# Side-chain changes at a nanobody interface with serine acetyltransferase

The starting design was a 125-residue nanobody (VHH), modelled against loops near the N-terminal end of a serine acetyltransferase sequence from Bacteroidales, possibly a single domain of the enzyme. All structures and binding outcomes described here were computed, and none was tested by experiment.

Target sequence: MRYLGKKRTVLPHPVGIVIGEGVSLGYDCRIFQNVTIGVKSTKENIYPTIGDNVIISANAVIIGNIHIGNNVTIGAGSIVLSDVPNNAVVAGNPARIISYKK

Starting nanobody: QVQLVESGGGSVQAGGSLRLSCVASGDTSSIFLMGWFRQAPGKEREGVAALLISDGSAYYADSVKGRFTVSLDNAKNTVYLQMNSLKPEDTALYYCAAYLRRGDDESGFTVETYWGQGTQVTVSA

Here is the predicted structure of the unmutated complex.
């Protein structure tokens, strides 16, 4: 069995993580505990896509046929139901952009 | 494909112990994380423990730290959950998950998760 490379994706506390079949991840992501990434309906087989250098904080939920851009931070407990542009910081239920990273 | 089969559930009095097994079969070489989850009637599913395959690091939910231990037998492709000092609130359907890396590291990867059918644990007061 193989470990994810240290320089790619880091799972600081991977208890309770749920990722639906077919979800794609870029490089250098950090995914914290109790994160859910999936689809509204498995019948359509259209999954979230996650870019590079994305931080998905604890208890966040990412659901739907959506794209999360590169260098995004998703705040703890956020419910992400829409595309997130590159470099955005989002938080809330539903998640909204609260700032941009430099 | 990966298939997961749990076993070892049963009924026990409070304070007792059980050891659950999760046997993985099929194309297991891409598994990078194994997790234990539980769901009690009327409650949301919750993570219990996880084992990172590459270095054997174990992680636990706060509610079970110090009472539960997760371990791996590589020769048998089996992850265990040793449950000690069981409480009635530990009563749940317990099931394991395997997390697989699909695709090439150079271009990113897809994560897939497979689930077992579960094994019932019942703890009487």
């Amino acid at each position: 069995m193989r470990y994810l490379g240290k320089k790619r994706t880091v799972l600081p506390h991977p208890v309770g993580i749920v990722i639906g079949e077919g979800v794609s991840l870029g490089y250098d992501c950090r995914i914290f505990q109790n994160v859910t990434i999936g689809v509204k309906s498995t019948k359509e087989n259209i999954y979230p896509t996650i870019g590079d250098n994305v931080i998905i904080s604890a208890n966040a939920v990412i659901i739907g046929n959506i794209h999360i851009g590169n260098n995004v931070t998703i705040g703890a407990g956020s419910i992400v139901l829409s595309d997130v542009p590159n470099n955005a910081v989002v938080a809330g239920n539903p998640a909204r952009i609260i700032s941009y990273k430099k | 494909q990966v298939q997961l089969v749990e076993s070892g559930g049963g009924s026990v009095q409070a304070g007792g112990s059980l050891r659950l097994s999760c046997v993985a079969s099929g194309d297991t070489s891409s598994i990078f994380l194994m997790g234990w989850f539980r769901q009690a009637p009327g409650k949301e599913r919750e993570g219990v423990a996880a084992l990172l395959i590459s270095d054997g690091s174990a992680y636990y939910a706060d509610s079970v730290k110090g009472r539960f231990t997760v371990s791996l037998d590589n020769a048998k492709n089996t992850v265990y959950l040793q449950m000690n000092s069981l409480k009635p609130e530990d009563t749940a359907l317990y099931y394991c998950a395997a997390y697989l890396r699909r695709g090439d590291d150079e271009s990113g990867f897809t994560v897939e998760t497979y689930w077992g059918q579960g094994t019932q644990v019942t703890v009487s007061a």

Residues are numbered sequentially along each chain, without an antibody numbering scheme. The nanobody's Leu33, Ala50 and Tyr59 gathered around target Pro14, while Phe32 lay against target Leu4. Framework residues Phe37, Arg45 and Trp115 covered target Val18. In CDR3, Tyr99 and Thr113 hydrogen-bonded to the target backbone at Ile17 and Ile19, and Phe109 and Val111 paired their main chains with target Leu25 and Val23. Each mutant was built on, and compared with, the best design so far, termed the current lead.

## R101F

With R101F, predicted binding improved, and the mutant became the current lead. Arg101 in CDR3 had only grazed target Leu4, whereas phenylalanine packed against it. A nonpolar ring probably suited the leucine better than a flexible, charged side chain, enough to outweigh the loss of contact between binder Phe109 and target Thr9.

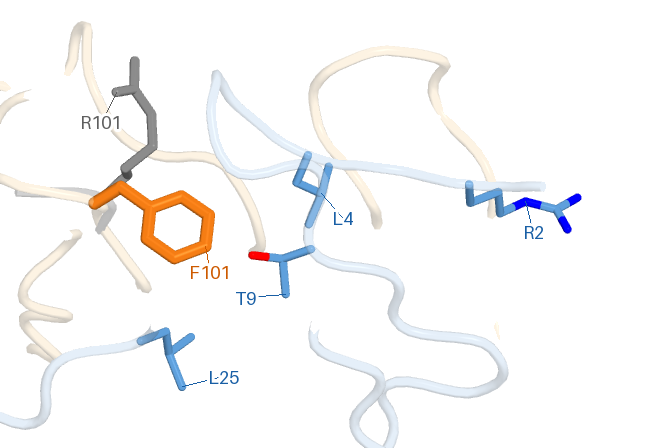
R101F, with the old side chain in gray, the new one in orange, and target Arg2, Leu4, Thr9 and Leu25 in blue. Only one of the repeated predictions is pictured each time, with dashes for its possible hydrogen bonds; the description keeps to bonds found in a majority of the models.

## L52F

Following L52F, the target was predicted to be bound far worse than by the current lead. Leu52 in CDR2 had rested on target Leu4, and the mutant could not be placed reliably. The larger, rigid ring may have overfilled the space available.

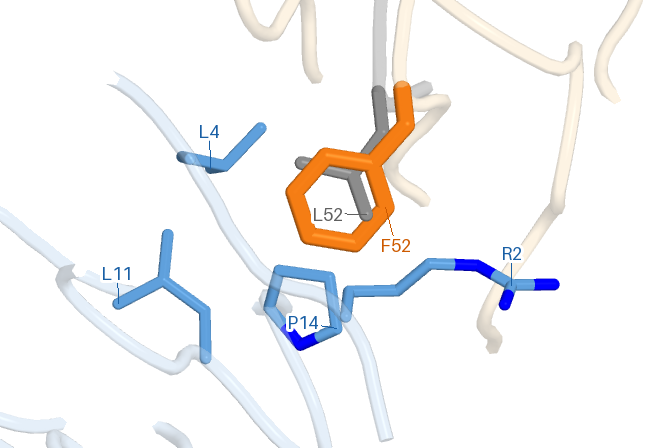
L52F beside target Arg2, Leu4, Leu11 and Pro14.

## L33P+Y99D

Carrying L33P+Y99D, the nanobody was expected to bind far worse than the current lead, and no dependable complex emerged. Leu33 in CDR1 had contacted target Pro14, and Tyr99 had both packed on target Ile17 and bonded to its backbone. Proline could distort the main chain, and aspartate would put a short, charged group beside a hydrophobic residue, but their effects were not separated.

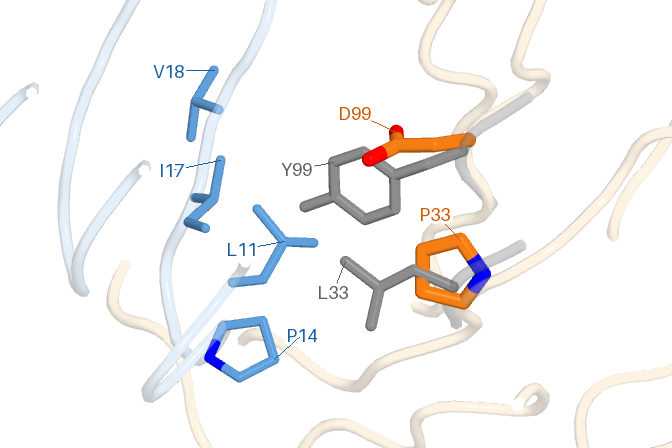
L33P+Y99D laid onto the earlier design's pose, with target Leu11, Pro14, Ile17 and Val18.

## F109K

Modelling of F109K against the target placed it about level with the current lead, which was kept. Phe109 in CDR3 had by now settled against target Lys7. Lysine lay along target Ser24, Leu25 and Gly26 instead, but preserved the main-chain hydrogen bond to Leu25. Its long aliphatic stem apparently supplied adequate alternative packing.

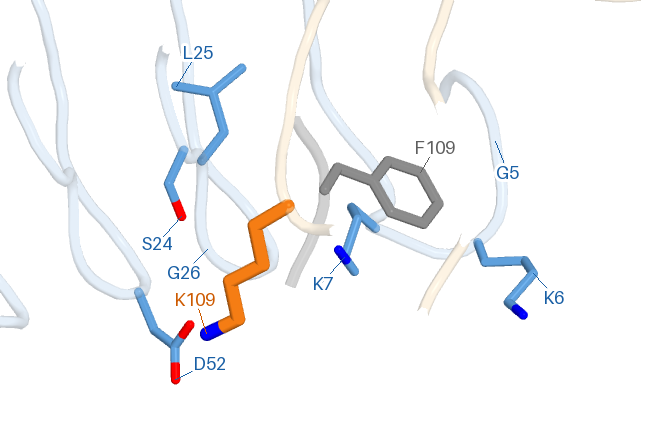
F109K with target residues including Lys7, Ser24, Leu25 and Gly26.

## T110N+T113S

With T110N+T113S, computed binding weakened, and the pair was dropped. In CDR3, Thr110 had packed on target Gly22 and Thr113 had bonded to the backbone of target Ile19; both replacements made only glancing contacts. Binder Tyr99 also lost its packing on target Ile17. Serine retains the hydroxyl, so threonine's methyl group may have helped orient it, although neither change was tested alone.

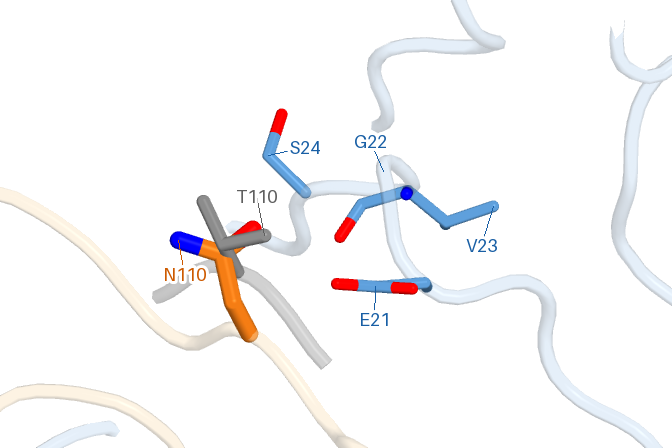
T110N near target Glu21, Gly22, Val23 and Ser24.

## F109I

Following F109I, the target was expected to be held far less well than by the current lead. No reliable pose remained to compare with phenylalanine's contacts at target Lys7 and Leu25. Since lysine had been tolerated, loss of the ring was an insufficient explanation. Isoleucine branches next to the backbone and may have hindered the main-chain pairing.

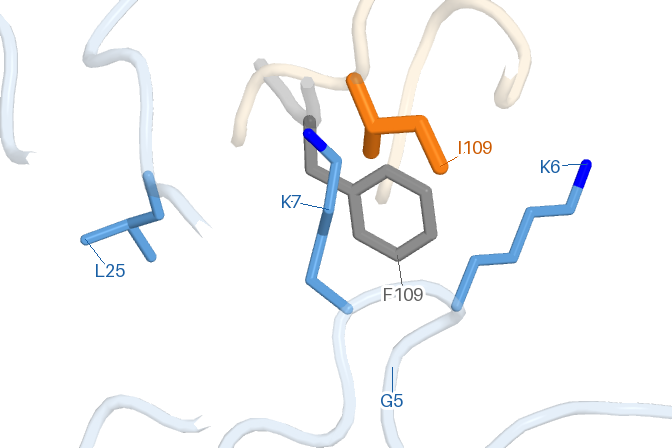
F109I beside target Gly5, Lys6, Lys7 and Leu25.

## D105N

Carrying D105N, the nanobody was predicted to bind much like the current lead, and the change was not retained. Asp105 in CDR3 had skimmed target Lys6 and Tyr27, and asparagine merely brushed target Lys7. The charge seemed to matter little at so peripheral a position.

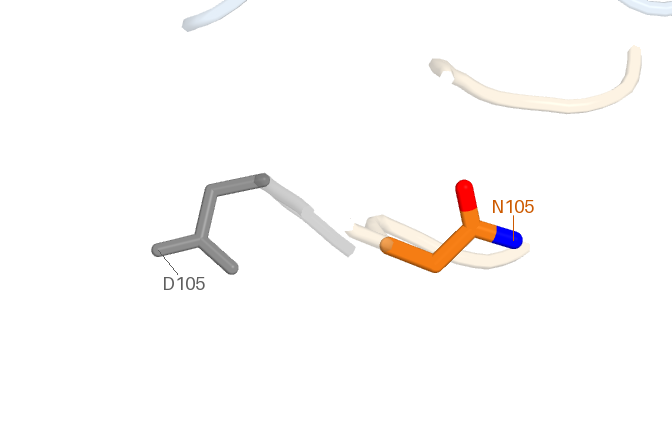
D105N with the old binder laid onto the new pose and no target residue near enough to draw.

## D104Y+F109I

Modelling placed D104Y+F109I far below the current lead and gave no trustworthy arrangement. Asp104 in CDR3 had no steady target contact to lose, whereas Phe109 had engaged target Lys7 and Leu25. F109I alone had already produced a similar result, so little could be learned about tyrosine at position 104.

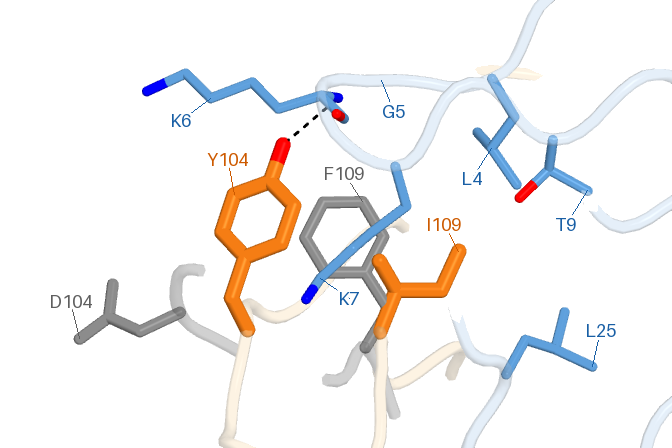
D104Y+F109I with target Leu4 to Lys7, Thr9 and Leu25.

## Y59W

With Y59W, predicted binding weakened sharply, and the nanobody's placement became uncertain. Tyr59 in CDR2 had lain against target His13 and Pro14. Aromatic rings generally pack well on proline, but the broader indole may not have fitted this site.

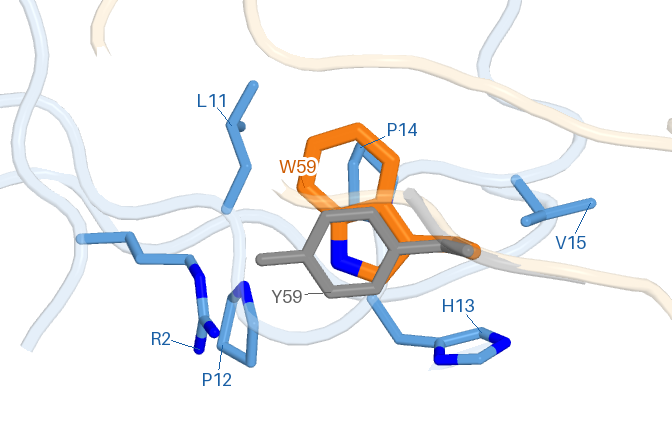
Y59W laid onto the earlier design's pose, with target Arg2 and Leu11 to Val15.

## D104E+T110N

Following D104E+T110N, the target was predicted to be bound better than by the current lead, and both changes were carried forward. Unlike aspartate, Glu104 packed on target Gly5 and Lys6 and hydrogen-bonded to the Lys6 backbone. Asn110 again gave up close packing on target Gly22. The reach of glutamate's extra methylene offered a plausible explanation, but no mutant isolated it, so the gain belonged to the pair.

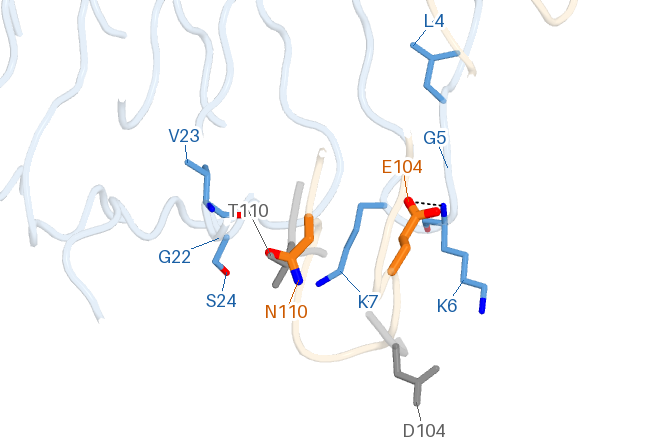
D104E+T110N with target Leu4 to Lys7 and Gly22 to Ser24.

## L33H

Carrying L33H, the nanobody was computed to bind far worse than the current lead and had no well-defined pose. This change tested position 33 alone. Leucine had offered target Pro14 a compact nonpolar surface, which the flat, polar imidazole probably could not reproduce.

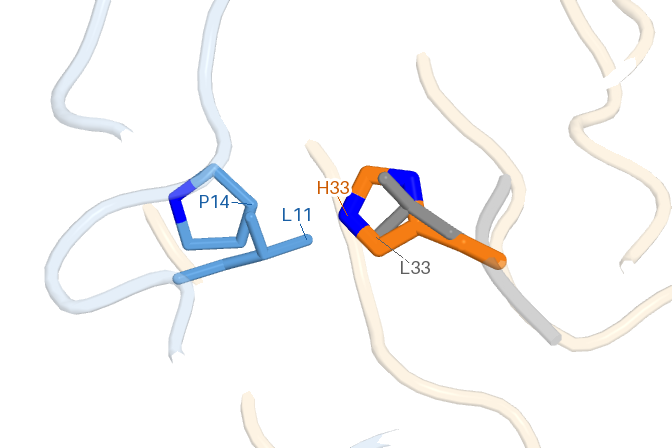
L33H laid onto the earlier design's pose, beside target Leu11 and Pro14.

## Y59L

Modelling of Y59L put it far below the current lead, again without a reliable complex. Leucine lacked the flat ring that tyrosine had presented to target His13 and Pro14. Taken with Y59W, this suggested a need for tyrosine's particular shape, and perhaps its hydroxyl, beyond hydrophobic bulk.

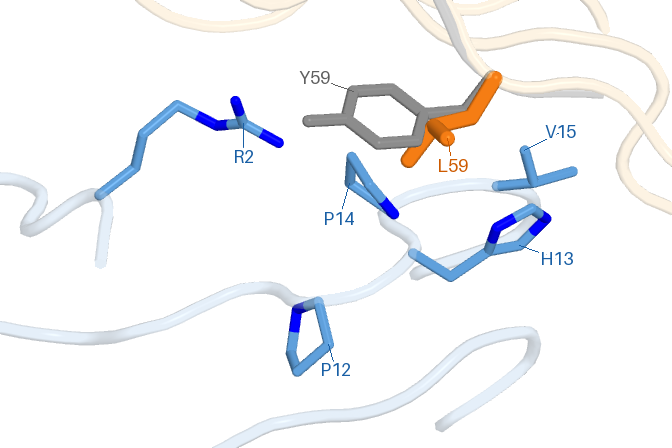
Y59L laid onto the earlier design's pose, with target Arg2 and Pro12 to Val15.

## L33F+F101R

With L33F+F101R, expected binding fell steeply, and the complex could not be modelled with confidence. The reversion removed the ring that now covered target Leu4 and Gly5, while Phe33 may have crowded target Pro14. The starting design had accommodated Arg101, which cast suspicion on L33F without establishing its share.

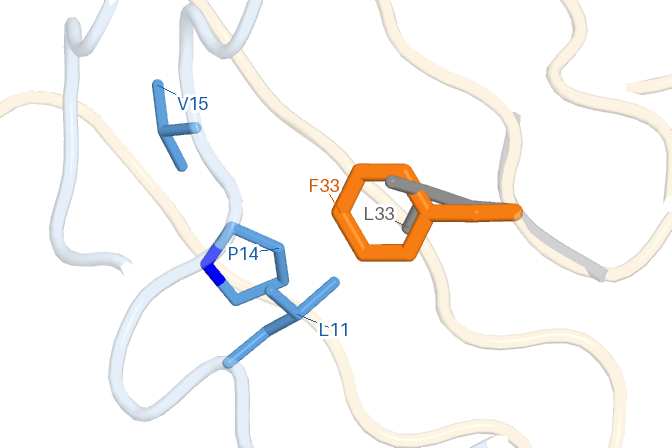
L33F laid onto the earlier design's pose, beside target Leu11, Pro14 and Val15.

## F109Y

Following F109Y, the target was expected to be bound better, and this mutant became the current lead. Tyrosine kept phenylalanine's packing on target Lys7 and Leu25 and added a hydrogen bond to target Thr9. The main-chain bond to Leu25, absent from the preceding lead, also returned. The hydroxyl appeared to reach a polar partner at no cost to the fit of the ring.

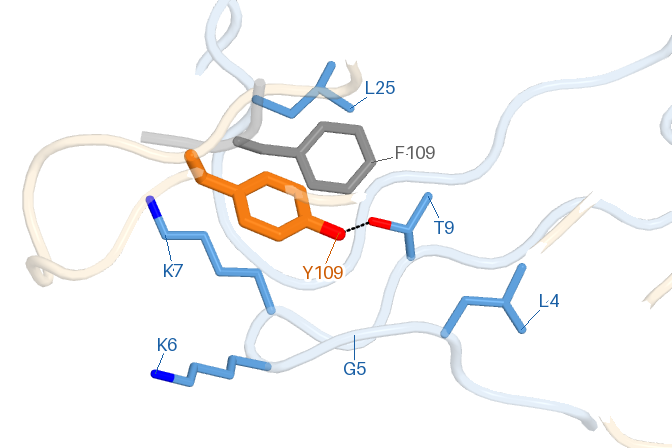
F109Y among target residues including Lys7, Thr9 and Leu25.

## F101Y+G108A

Carrying F101Y+G108A, the nanobody was predicted to bind far worse than the current lead. Tyr101 still packed on target Gly5 but no longer on Leu4, and Ala108 made only light contacts with target Lys7, Ser24 and Leu25. Binder Tyr109 lost its bond to target Thr9. Either the new hydroxyl or the loss of glycine's flexibility could have shifted CDR3.

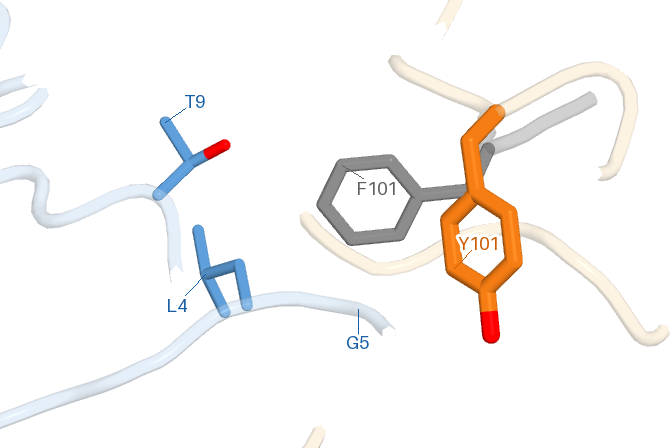
F101Y beside target Leu4, Gly5 and Thr9.

## F101L

Modelling ranked F101L far below the current lead. Leucine scarcely reached target Leu4 and Gly5, where phenylalanine had packed, and a hydrogen bond that binder Tyr59 made to target Arg2 in the lead disappeared. Hydrophobicity alone seemed insufficient without the length and flat face of the phenyl ring.

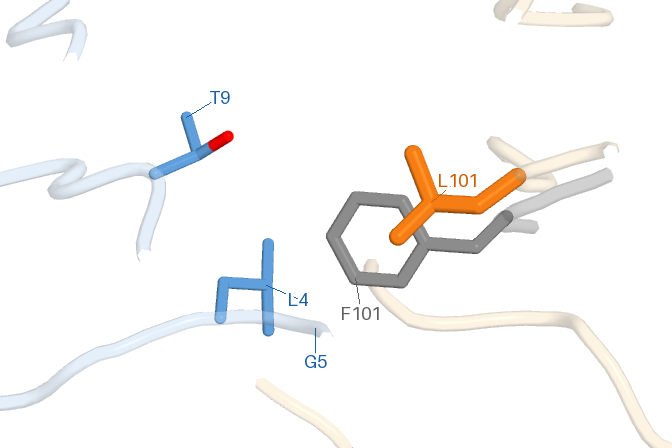
F101L beside target Leu4, Gly5 and Thr9.

## S57D

With S57D, predicted binding held roughly steady, and the current lead was unchanged. Ser57 in CDR2 had hardly contacted target Arg2, whereas aspartate formed a salt bridge with it. The contacts did not explain the lack of gain, though binder Asp55 already paired with that arginine and a second carboxylate may have added little.

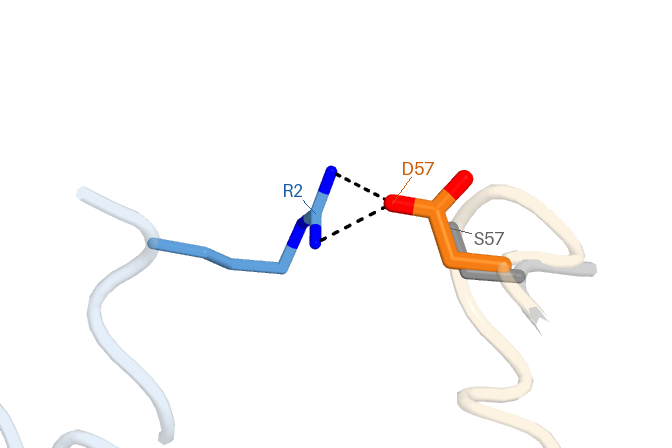
S57D beside target Arg2.

## Y109W

Following Y109W, the target was computed to be bound worse than by the current lead. Tryptophan packed on target Ile19 and Leu25, abandoning Lys7 and Thr9, and its main-chain bond moved from Leu25 to Val23. Binder Val111 lost its packing on target Ile19 and Tyr59 its bond to target Arg2, while binder Glu112 came against the like-charged target Glu21. The larger ring appeared to have pushed CDR3 out of register.

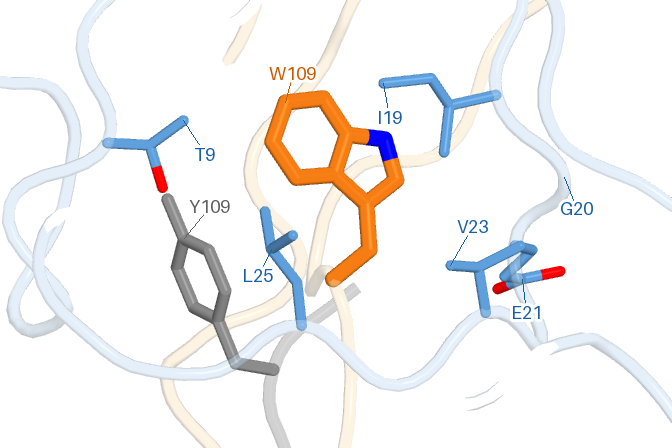
Y109W with the old binder laid onto the new pose, near target residues including Thr9, Ile19, Val23 and Leu25.

## R101F+D104E+F109Y+T110N

The best design overall combined these four CDR3 changes. Its interface was modelled with confidence, and its predicted binding was far better than that of the starting nanobody.

Final nanobody: QVQLVESGGGSVQAGGSLRLSCVASGDTSSIFLMGWFRQAPGKEREGVAALLISDGSAYYADSVKGRFTVSLDNAKNTVYLQMNSLKPEDTALYYCAAYLFRGEDESGYNVETYWGQGTQVTVSA

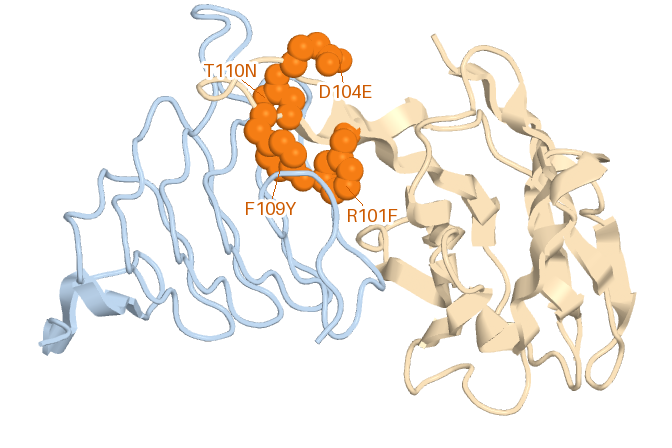
The whole final complex, with the target in pale blue, the binder in pale orange and side chains that differ from the start as orange spheres.

The predictions favored a binder that enclosed target Pro14 with Leu33 and Tyr59 and covered target Leu4 with Phe32, Leu52 and a phenyl ring at position 101. At position 109 they preferred tyrosine, which combined packing with hydrogen bonds to target Thr9 and the Leu25 backbone. Glu104 was favored in combination with Asn110. Binder Tyr99 and Thr113 supplied hydrogen bonds to the target backbone but were changed only in double mutants, and the framework aromatics Phe37 and Trp115 on target Val18 were never varied.

The predictions disfavored rings in place of the leucines at positions 33 and 52, leucine in place of the rings at 59 and 101, tryptophan at 59 or 109, and isoleucine at 109. Altering charge at the peripheral positions 57 and 105 made little difference. In these models, the target was best served by closely sized nonpolar side chains, with polar groups added where they could reach a partner without disturbing the packing.